This site on the tail assembly chaperone from Woesvirus poses a problem of mixed chemistry: its strands expose hydrophobic side chains among histidines and serines, with charged residues in the loops nearby. A binder has to cover the greasy parts while accommodating the polar ones.

Target sequence: MTDSNLRFSHRDCRHENTGAARAKCRESKLRKLELKGGLNPPPREMGVSELAGLLAQALEEKRDVERRLEEAEVTVELVQESLTERMLHMEPALTADGEPPVIAFRKTWRSTPDKAYHYAAIGIPETRQVQGTPNCGDTSCPGETEVHLRWHLSSGSSARYDPVEWSELIKFMGVGGLETLQVLRAG

Starting design, a 66-residue minibinder: MDEEERKAVAGALILRAYIEARRGKTPEEGERRARERAEKVRERIRELLGRDVSVEEILEEVRGMR

The predicted pose of the binder on its target:
Amino acid sequence: MTDSNLRFSHRDCRHENTGAARAKCRESKLRKLELKGGLNPPPREMGVSELAGLLAQALEEKRDVERRLEEAEVTVELVQESLTERMLHMEPALTADGEPPVIAFRKTWRSTPDKAYHYAAIGIPETRQVQGTPNCGDTSCPGETEVHLRWHLSSGSSARYDPVEWSELIKFMGVGGLETLQVLRAG
Amino acid sequence: MDEEERKAVAGALILRAYIEARRGKTPEEGERRARERAEKVRERIRELLGRDVSVEEILEEVRGMR
Repeated sequence: MTDSNLRFSHRDCRHENTGAARAKCRESKLRKLELKGGLNPPPREMGVSELAGLLAQALEEKRDVERRLEEAEVTVELVQESLTERMLHMEPALTADGEPPVIAFRKTWRSTPDKAYHYAAIGIPETRQVQGTPNCGDTSCPGETEVHLRWHLSSGSSARYDPVEWSELIKFMGVGGLETLQVLRAG
Repeated sequence: MDEEERKAVAGALILRAYIEARRGKTPEEGERRARERAEKVRERIRELLGRDVSVEEILEEVRGMR
């Protein structure tokens, strides 16, 4: 049971003296008290042999948690790499009659986690010169051009966004956007 | 598709008309290009929004973007 009426002195704290910093410090101190209260008997009542055994057990659990965390981090990395590679090859194309593709997706922001924002984007063709021109064997190496899509975002408001490349849009969508992604026919 | 998503998609179609307006070499040509595109997307925007939408309403949105 956590006593939410407990007051902690901040006299010896090294954080900023703001309401937010004091609240975070208080939360951390309460968490330490909860962990300490879970030890039975209390550490002050243990002998050296009991303390050493308890420490060994805690270190083993810490090692196991660290191993599981590392395994999860590797899994996340592998899945994200595969997902990004797959999505880079799935850029919607112009329709057969040359109409721009439209997509829709949702994104939740950390600052407002209870609200999903709805986005759409339209891929407008543009011509650009190829960057990093390959080395060619003649005395002139003309700049090549390619047609690519620049994506213009809409949130349903009058706000305007700078157009982005597909790779940047994939990063913007994130996991939530990719899970909700719809490719629409422009008609 | 829910109402907020439909609004975002309609906004993307209006953005297309805005882009066409910017391709005009004169304000008059830009208005003509925007009108032509607005006429082509008007019915789709009506379907998305579930209410009548006129070409003039779309053009007003385009003008507000500048």

The structures are model-generated, and every effect on binding is predicted from them, not measured. All mutations are in the binder, which meets the target mainly through its first helix. Each step is made on the running best and compared with it.

## Step 1

Does D to S at position 2, with E to D at position 4, do anything to binding?

Result: Yes, it is predicted to strengthen it, and both mutations carry forward. Position 2, in the opening loop, still only grazes the target's H118. Position 4, in the first helix, still rests against that histidine with a shorter acid. The contacts do not explain the gain.

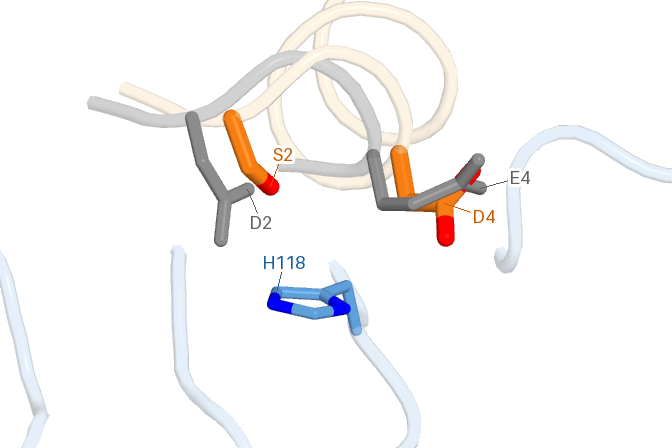
D to S at position 2 and E to D at position 4 near H118, with old side chains gray, new ones orange and target residues blue. Dashes in these pictures mark polar contacts in a single prediction; the discussion ignores those that don't recur across predictions.

## Step 2

Is L to I at position 15 a gain, a loss or neutral?

Result: A predicted gain, and it joins the running best. This first-helix residue keeps the target's H152 and trades S154 for I122, while the binder's L13 picks up the target's A186. Branching nearer the backbone may fit this patch better.

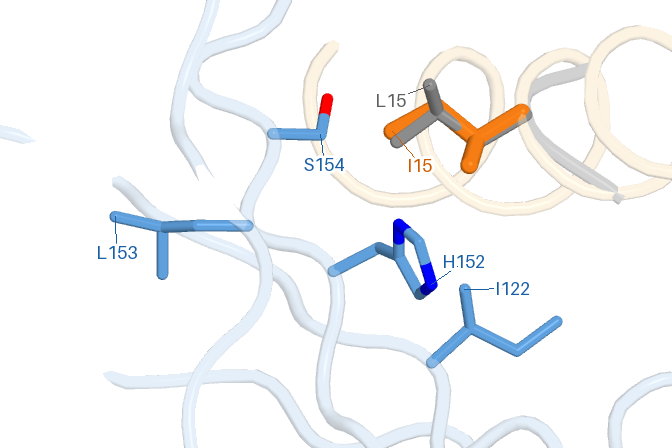
L to I at position 15, with target I122, H152 and S154.

## Step 3

E to S at position 5 plus A to F at position 12: keep or toss?

Result: Toss; predicted binding worsens greatly. The model finds no convincing way to dock the variant. In the running best, E5 lies against the target's A104 and H118 and hydrogen-bonds to Q182, while A12 sits on I122. Serine may be too short or the ring too large; this pair cannot say which.

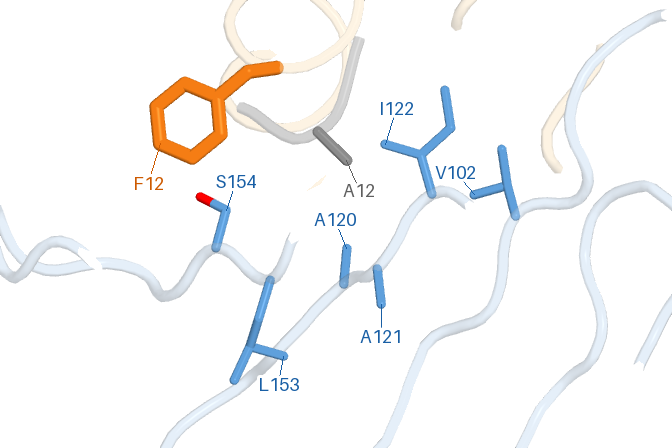
A to F at position 12, with target A120, I122 and S154.

## Step 4

What is the news for binding from A to S at position 8 and R to V at position 66?

Result: Bad news: predicted binding suffers. S8 keeps alanine's contacts and adds hydrogen bonds to the target backbone at H118, S155 and G156. The terminal residue only brushes the target's R160 either way, and the binder's L13 loses A186. The new bonds may not repay stripping water from a hydroxyl, though valine could share the blame.

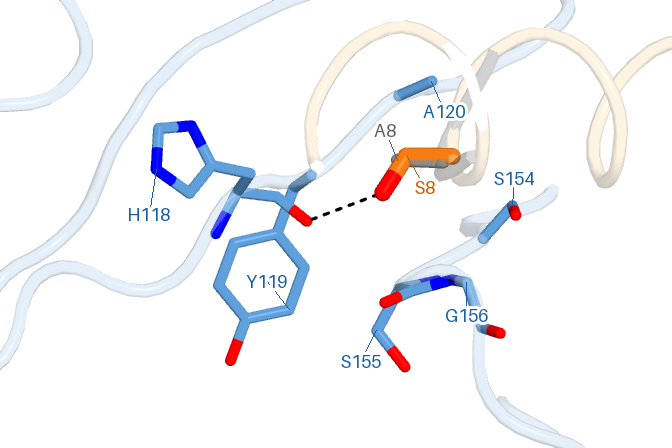
A to S at position 8, with target H118, S155 and G156.

## Step 5

Which binds more tightly, the running best or a variant with D to E at position 4 and R to H at position 16?

Result: The variant, by a large predicted margin, so both mutations carry forward. The restored E4 hydrogen-bonds to the target's H118. H16, in the first helix, gives up arginine's salt bridge to the target's E99, keeps P100 and I122, and adds I124. A compact ring plausibly suits this hydrophobic patch, although neither mutation is tested alone. The binder's I15 shifts from I122 back to S154, and its L13 leaves A186.

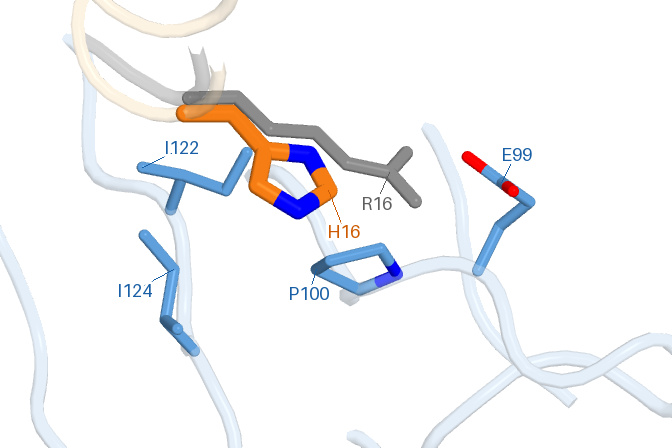
R to H at position 16, with target E99, P100, I122 and I124.

## Step 6

Were the binder to carry A to M at position 8 and I to Y at position 15, how would it fare?

Result: Likely far worse than the running best. No reliable complex emerges. A8 normally nestles against the target's Y119, A120 and S155, its backbone bonded to S154, and I15 lies on H152 and S154. Either larger side chain could hold the helix off the strands.

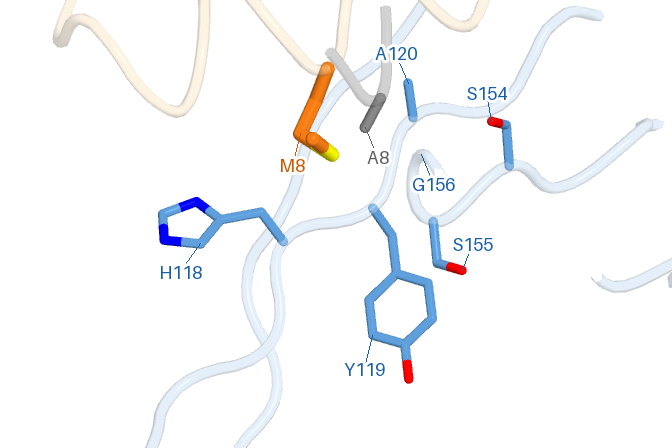
A to M at position 8, with target Y119, A120, S154 and S155.

## Step 7

Does R to N at position 23, with M to E at position 65, affect binding at all?

Result: Not really; the prediction is neutral, and the running best stands. The first helix loses R23's hydrogen bond to the backbone of target P125, and the third loses M65's backbone bond to target R160. Neither replacement finds a lasting partner, which suggests these bonds contribute little.

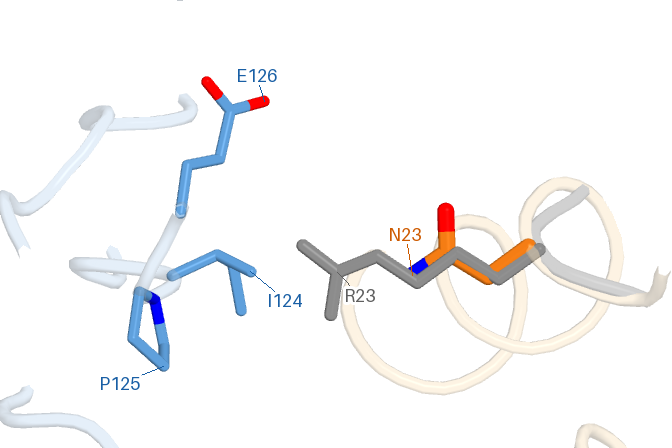
R to N at position 23, with target I124, P125 and E126.

## Step 8

Gain, loss or neutral: A to M at position 8 with A to Y at position 12?

Result: A large predicted loss. The variant has no dependable placement. These alanines lie a helical turn apart, facing the target's A120 and I122 respectively, and probably leave little room for bulk.

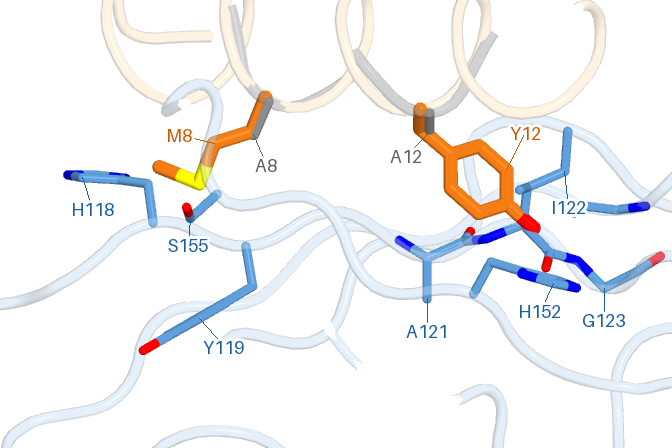
A to M at position 8 and A to Y at position 12, laid onto the earlier design's pose, with target Y119, I122 and S155.

## Step 9

Keep or toss L to S at position 13 with R to F at position 37?

Result: Toss; computed binding falls sharply. L13 only skims the target's V102, I122 and R185, but R37, in the second helix, forms a salt bridge with E99. Neither replacement holds a contact. The binder's V9 also leaves A120 and L184, and its E4 loses the bond to H118. The missing charge pair or a shifted helix could be responsible.

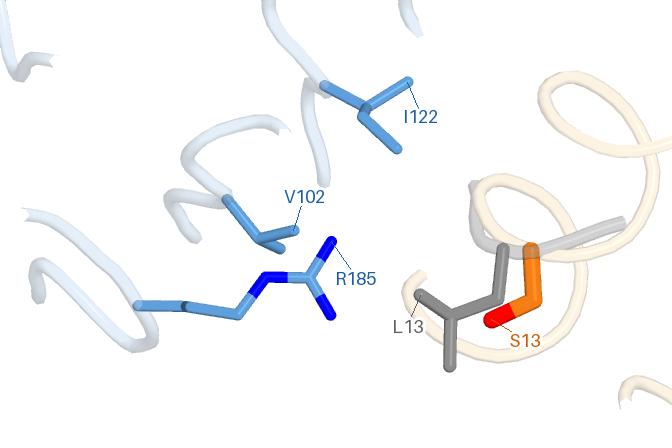
L to S at position 13, with target V102, I122 and R185.

## Step 10

Is E to Q at position 4, with M to Q at position 65, good or bad news?

Result: Neutral news in the prediction, so neither is kept. Q4 rests on the target's H118 without the hydrogen bond, and Q65 lets go of target R160. Both bonds appear dispensable.

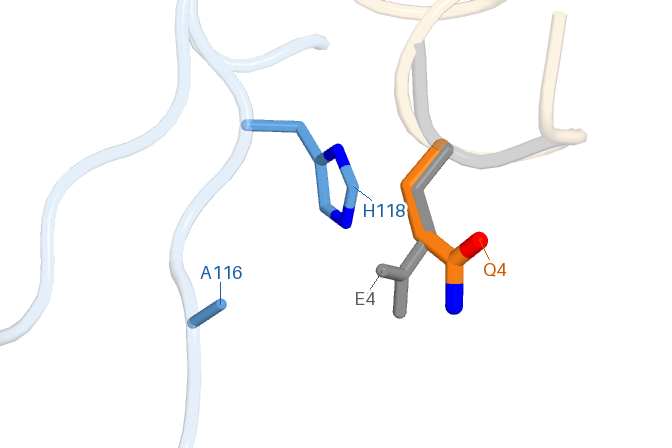
E to Q at position 4, with target A116 and H118.

## Step 11

Compare E to V at position 4 plus K to H at position 7 with the running best: which binds more tightly?

Result: Neither; they are predicted to be equivalent, and the running best stays. V4 meets the target's H118 with no hydrogen bond, and position 7 remains at the fringe of S154 and G156. Elsewhere, the binder's G64 gains a backbone bond to R160, while its A8 loses A120 and its I15 loses S154. These shifts seem minor or offsetting.

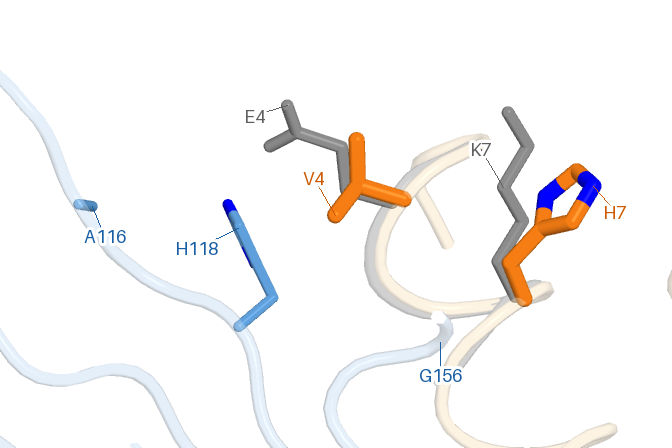
E to V at position 4 and K to H at position 7, with target H118 and G156.

## Step 12

How would a binder with A to M at position 8 and M to V at position 65 fare?

Result: Likely far worse. The model cannot settle on a bound arrangement. Position 65 has tolerated losing its bond to the target's R160, whereas M8 has now accompanied this outcome with different partners. Crowding near the target's Y119 and S155 is the likelier cause.

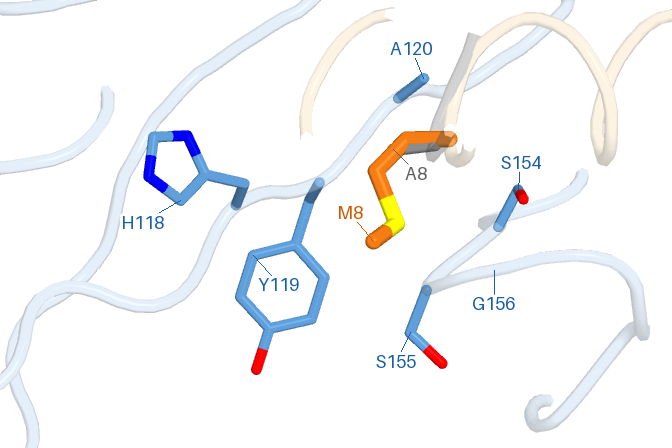
A to M at position 8, with target Y119, A120 and S155.

## Step 13

Does L to F at position 13 do anything to binding?

Result: Not really; it is predicted to be neutral and is not adopted. The ring makes fuller contact with the target's V102 than leucine does, while the binder's A8 slips off A120. There seems to be room here, but little reward for filling it.

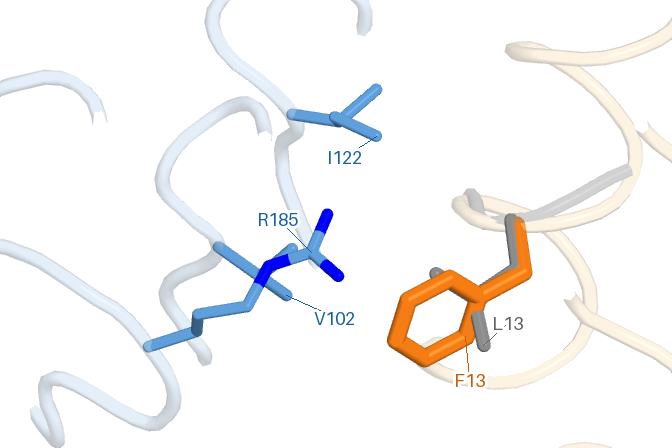
L to F at position 13, with target V102, I122 and R185.

## Step 14

How should A to W at position 12 with R to V at position 23 be labelled: gain, loss or neutral?

Result: Loss, and a large one in the prediction. No credible docked structure results. R23's bond to the target's P125 looked expendable in step 7, so suspicion falls on tryptophan, which must fit where only a methyl group met target I122.

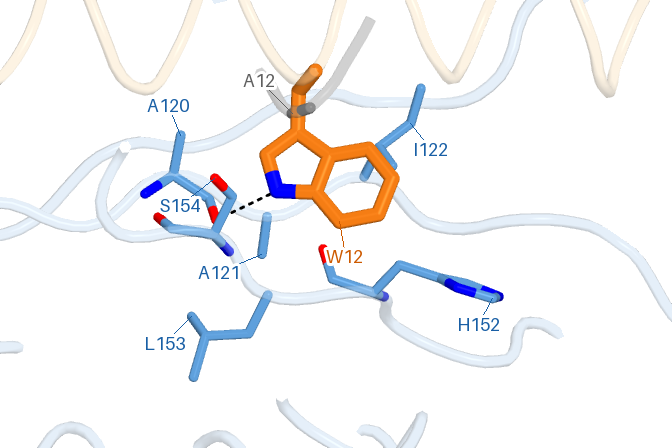
A to W at position 12, with target A120, I122 and H152.

## Step 15

G to L at position 11 and I to F at position 19: keep or toss?

Result: Toss; expected binding is much weaker. Glycine scarcely reaches the target's S154, whereas leucine presses on S154, S158 and A159. F19 keeps isoleucine's partners, target I124 and H152. Contacts rearrange elsewhere: the binder's S2 replaces E4 in bonding to H118, its K7 reaches G156, its I15 moves from S154 to A159, and its M65 loses the bond to R160. The added bulk may push the helix out of its preferred seat.

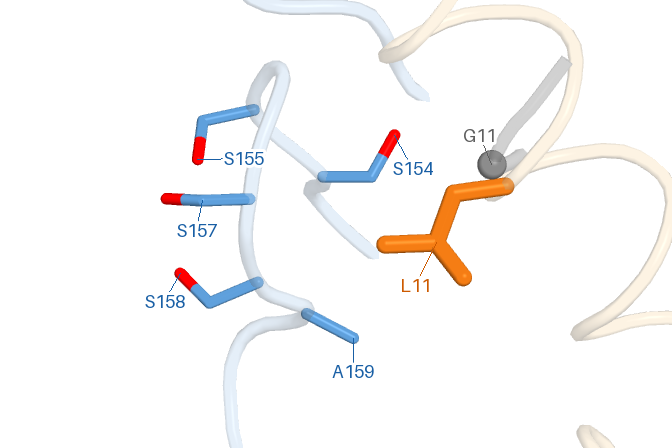
G to L at position 11, with target S154, S158 and A159.

## Step 16

What news does E to L at position 4 bring for binding?

Result: Neutral news, as modelled, so E4 stays. Leucine lies against the target's H118 but cannot hydrogen-bond to it. This lone mutation suggests the bond is unnecessary and, indirectly, points to H16 as the main source of the gain in step 5.

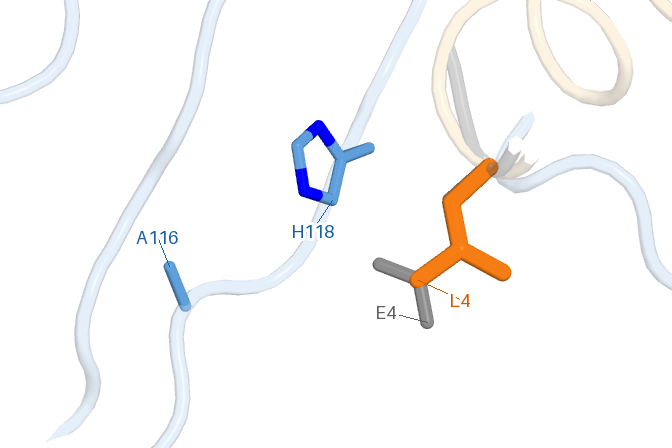
E to L at position 4, with target A116 and H118.

## Step 17

Which holds the target more tightly, the running best or a variant with I to F at position 19 and M to Y at position 65?

Result: The running best is predicted to. F19 again meets the target's I124 and H152, and Y65 leans on R160 in place of the backbone bond. The binder's E4 loses its bond to H118, and its E5 loses contact there. Both variants carrying F19 do worse, hinting that the ring fits less well, though it is never tested alone.

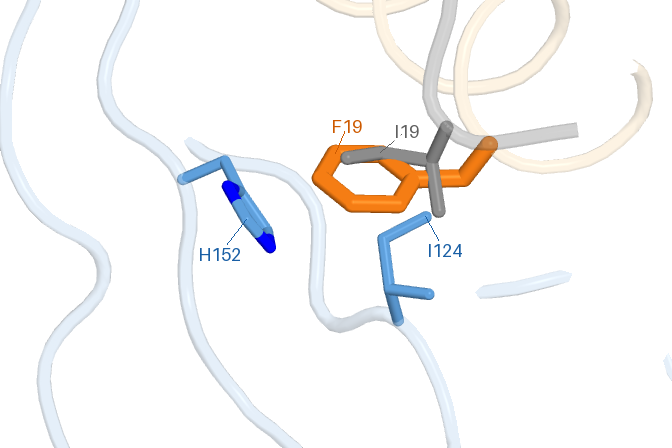
I to F at position 19, with target I124 and H152.

## Step 18

Were the binder to carry V to R at position 9 and A to L at position 12, how would it do?

Result: Likely far worse than the running best. The prediction yields no trustworthy complex. Arginine brings a long, charged chain to where valine covers the target's A120 and L184, and leucine enlarges the residue facing I122. Either could disrupt the fit.

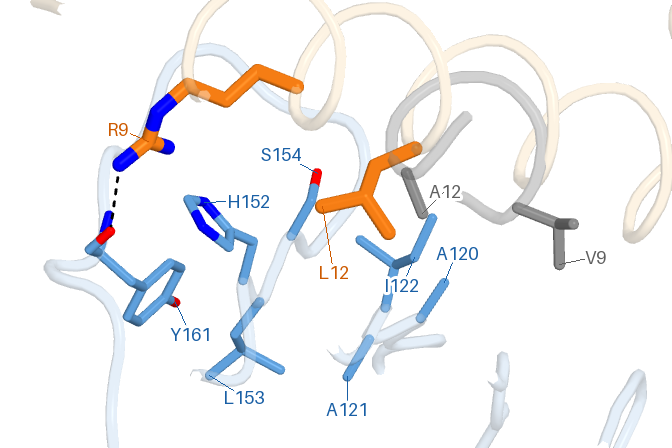
V to R at position 9 and A to L at position 12, with target A120, I122 and H152.

## What the predictions favor

The best design overall comes from step 5 and is predicted to bind far better than the start, with a confidently modelled interface. Its net mutations are D to S at position 2, L to I at position 15 and R to H at position 16.

Final design: MSEEERKAVAGALIIHAYIEARRGKTPEEGERRARERAEKVRERIRELLGRDVSVEEILEEVRGMR

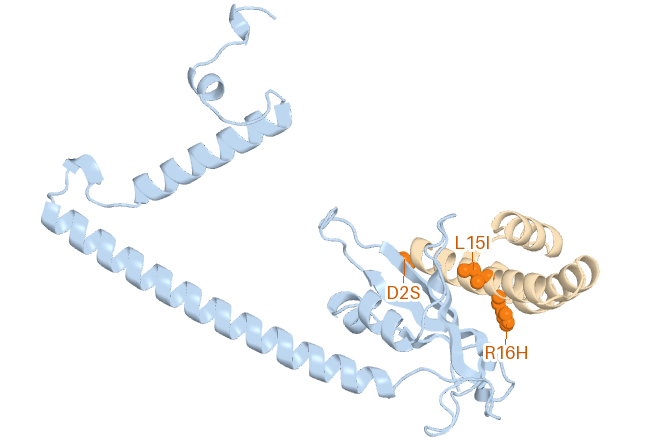
The whole final complex, with the target pale blue, the binder pale orange and side chains that differ from the start as orange spheres.

The predictions favor a first helix lying close against the target's strands. On the binder, that means alanine at positions 8 and 12, probably glycine at 11, and moderate hydrophobic side chains at V9, I15 and I19. H16 appears to suit the target's P100, I122 and I124 better than arginine does. The binder's E5 and R37, paired with target Q182 and E99, are prudent to retain, though neither is changed alone.

Position 4 accepts acidic, polar or hydrophobic side chains against the target's H118, and the hydrogen bonds from positions 23 and 65 appear optional. Above all, the predictions argue against bulk at positions 8 and 12, where every enlargement comes with weaker computed binding, and suggest caution with large residues at 11, 15 and 19.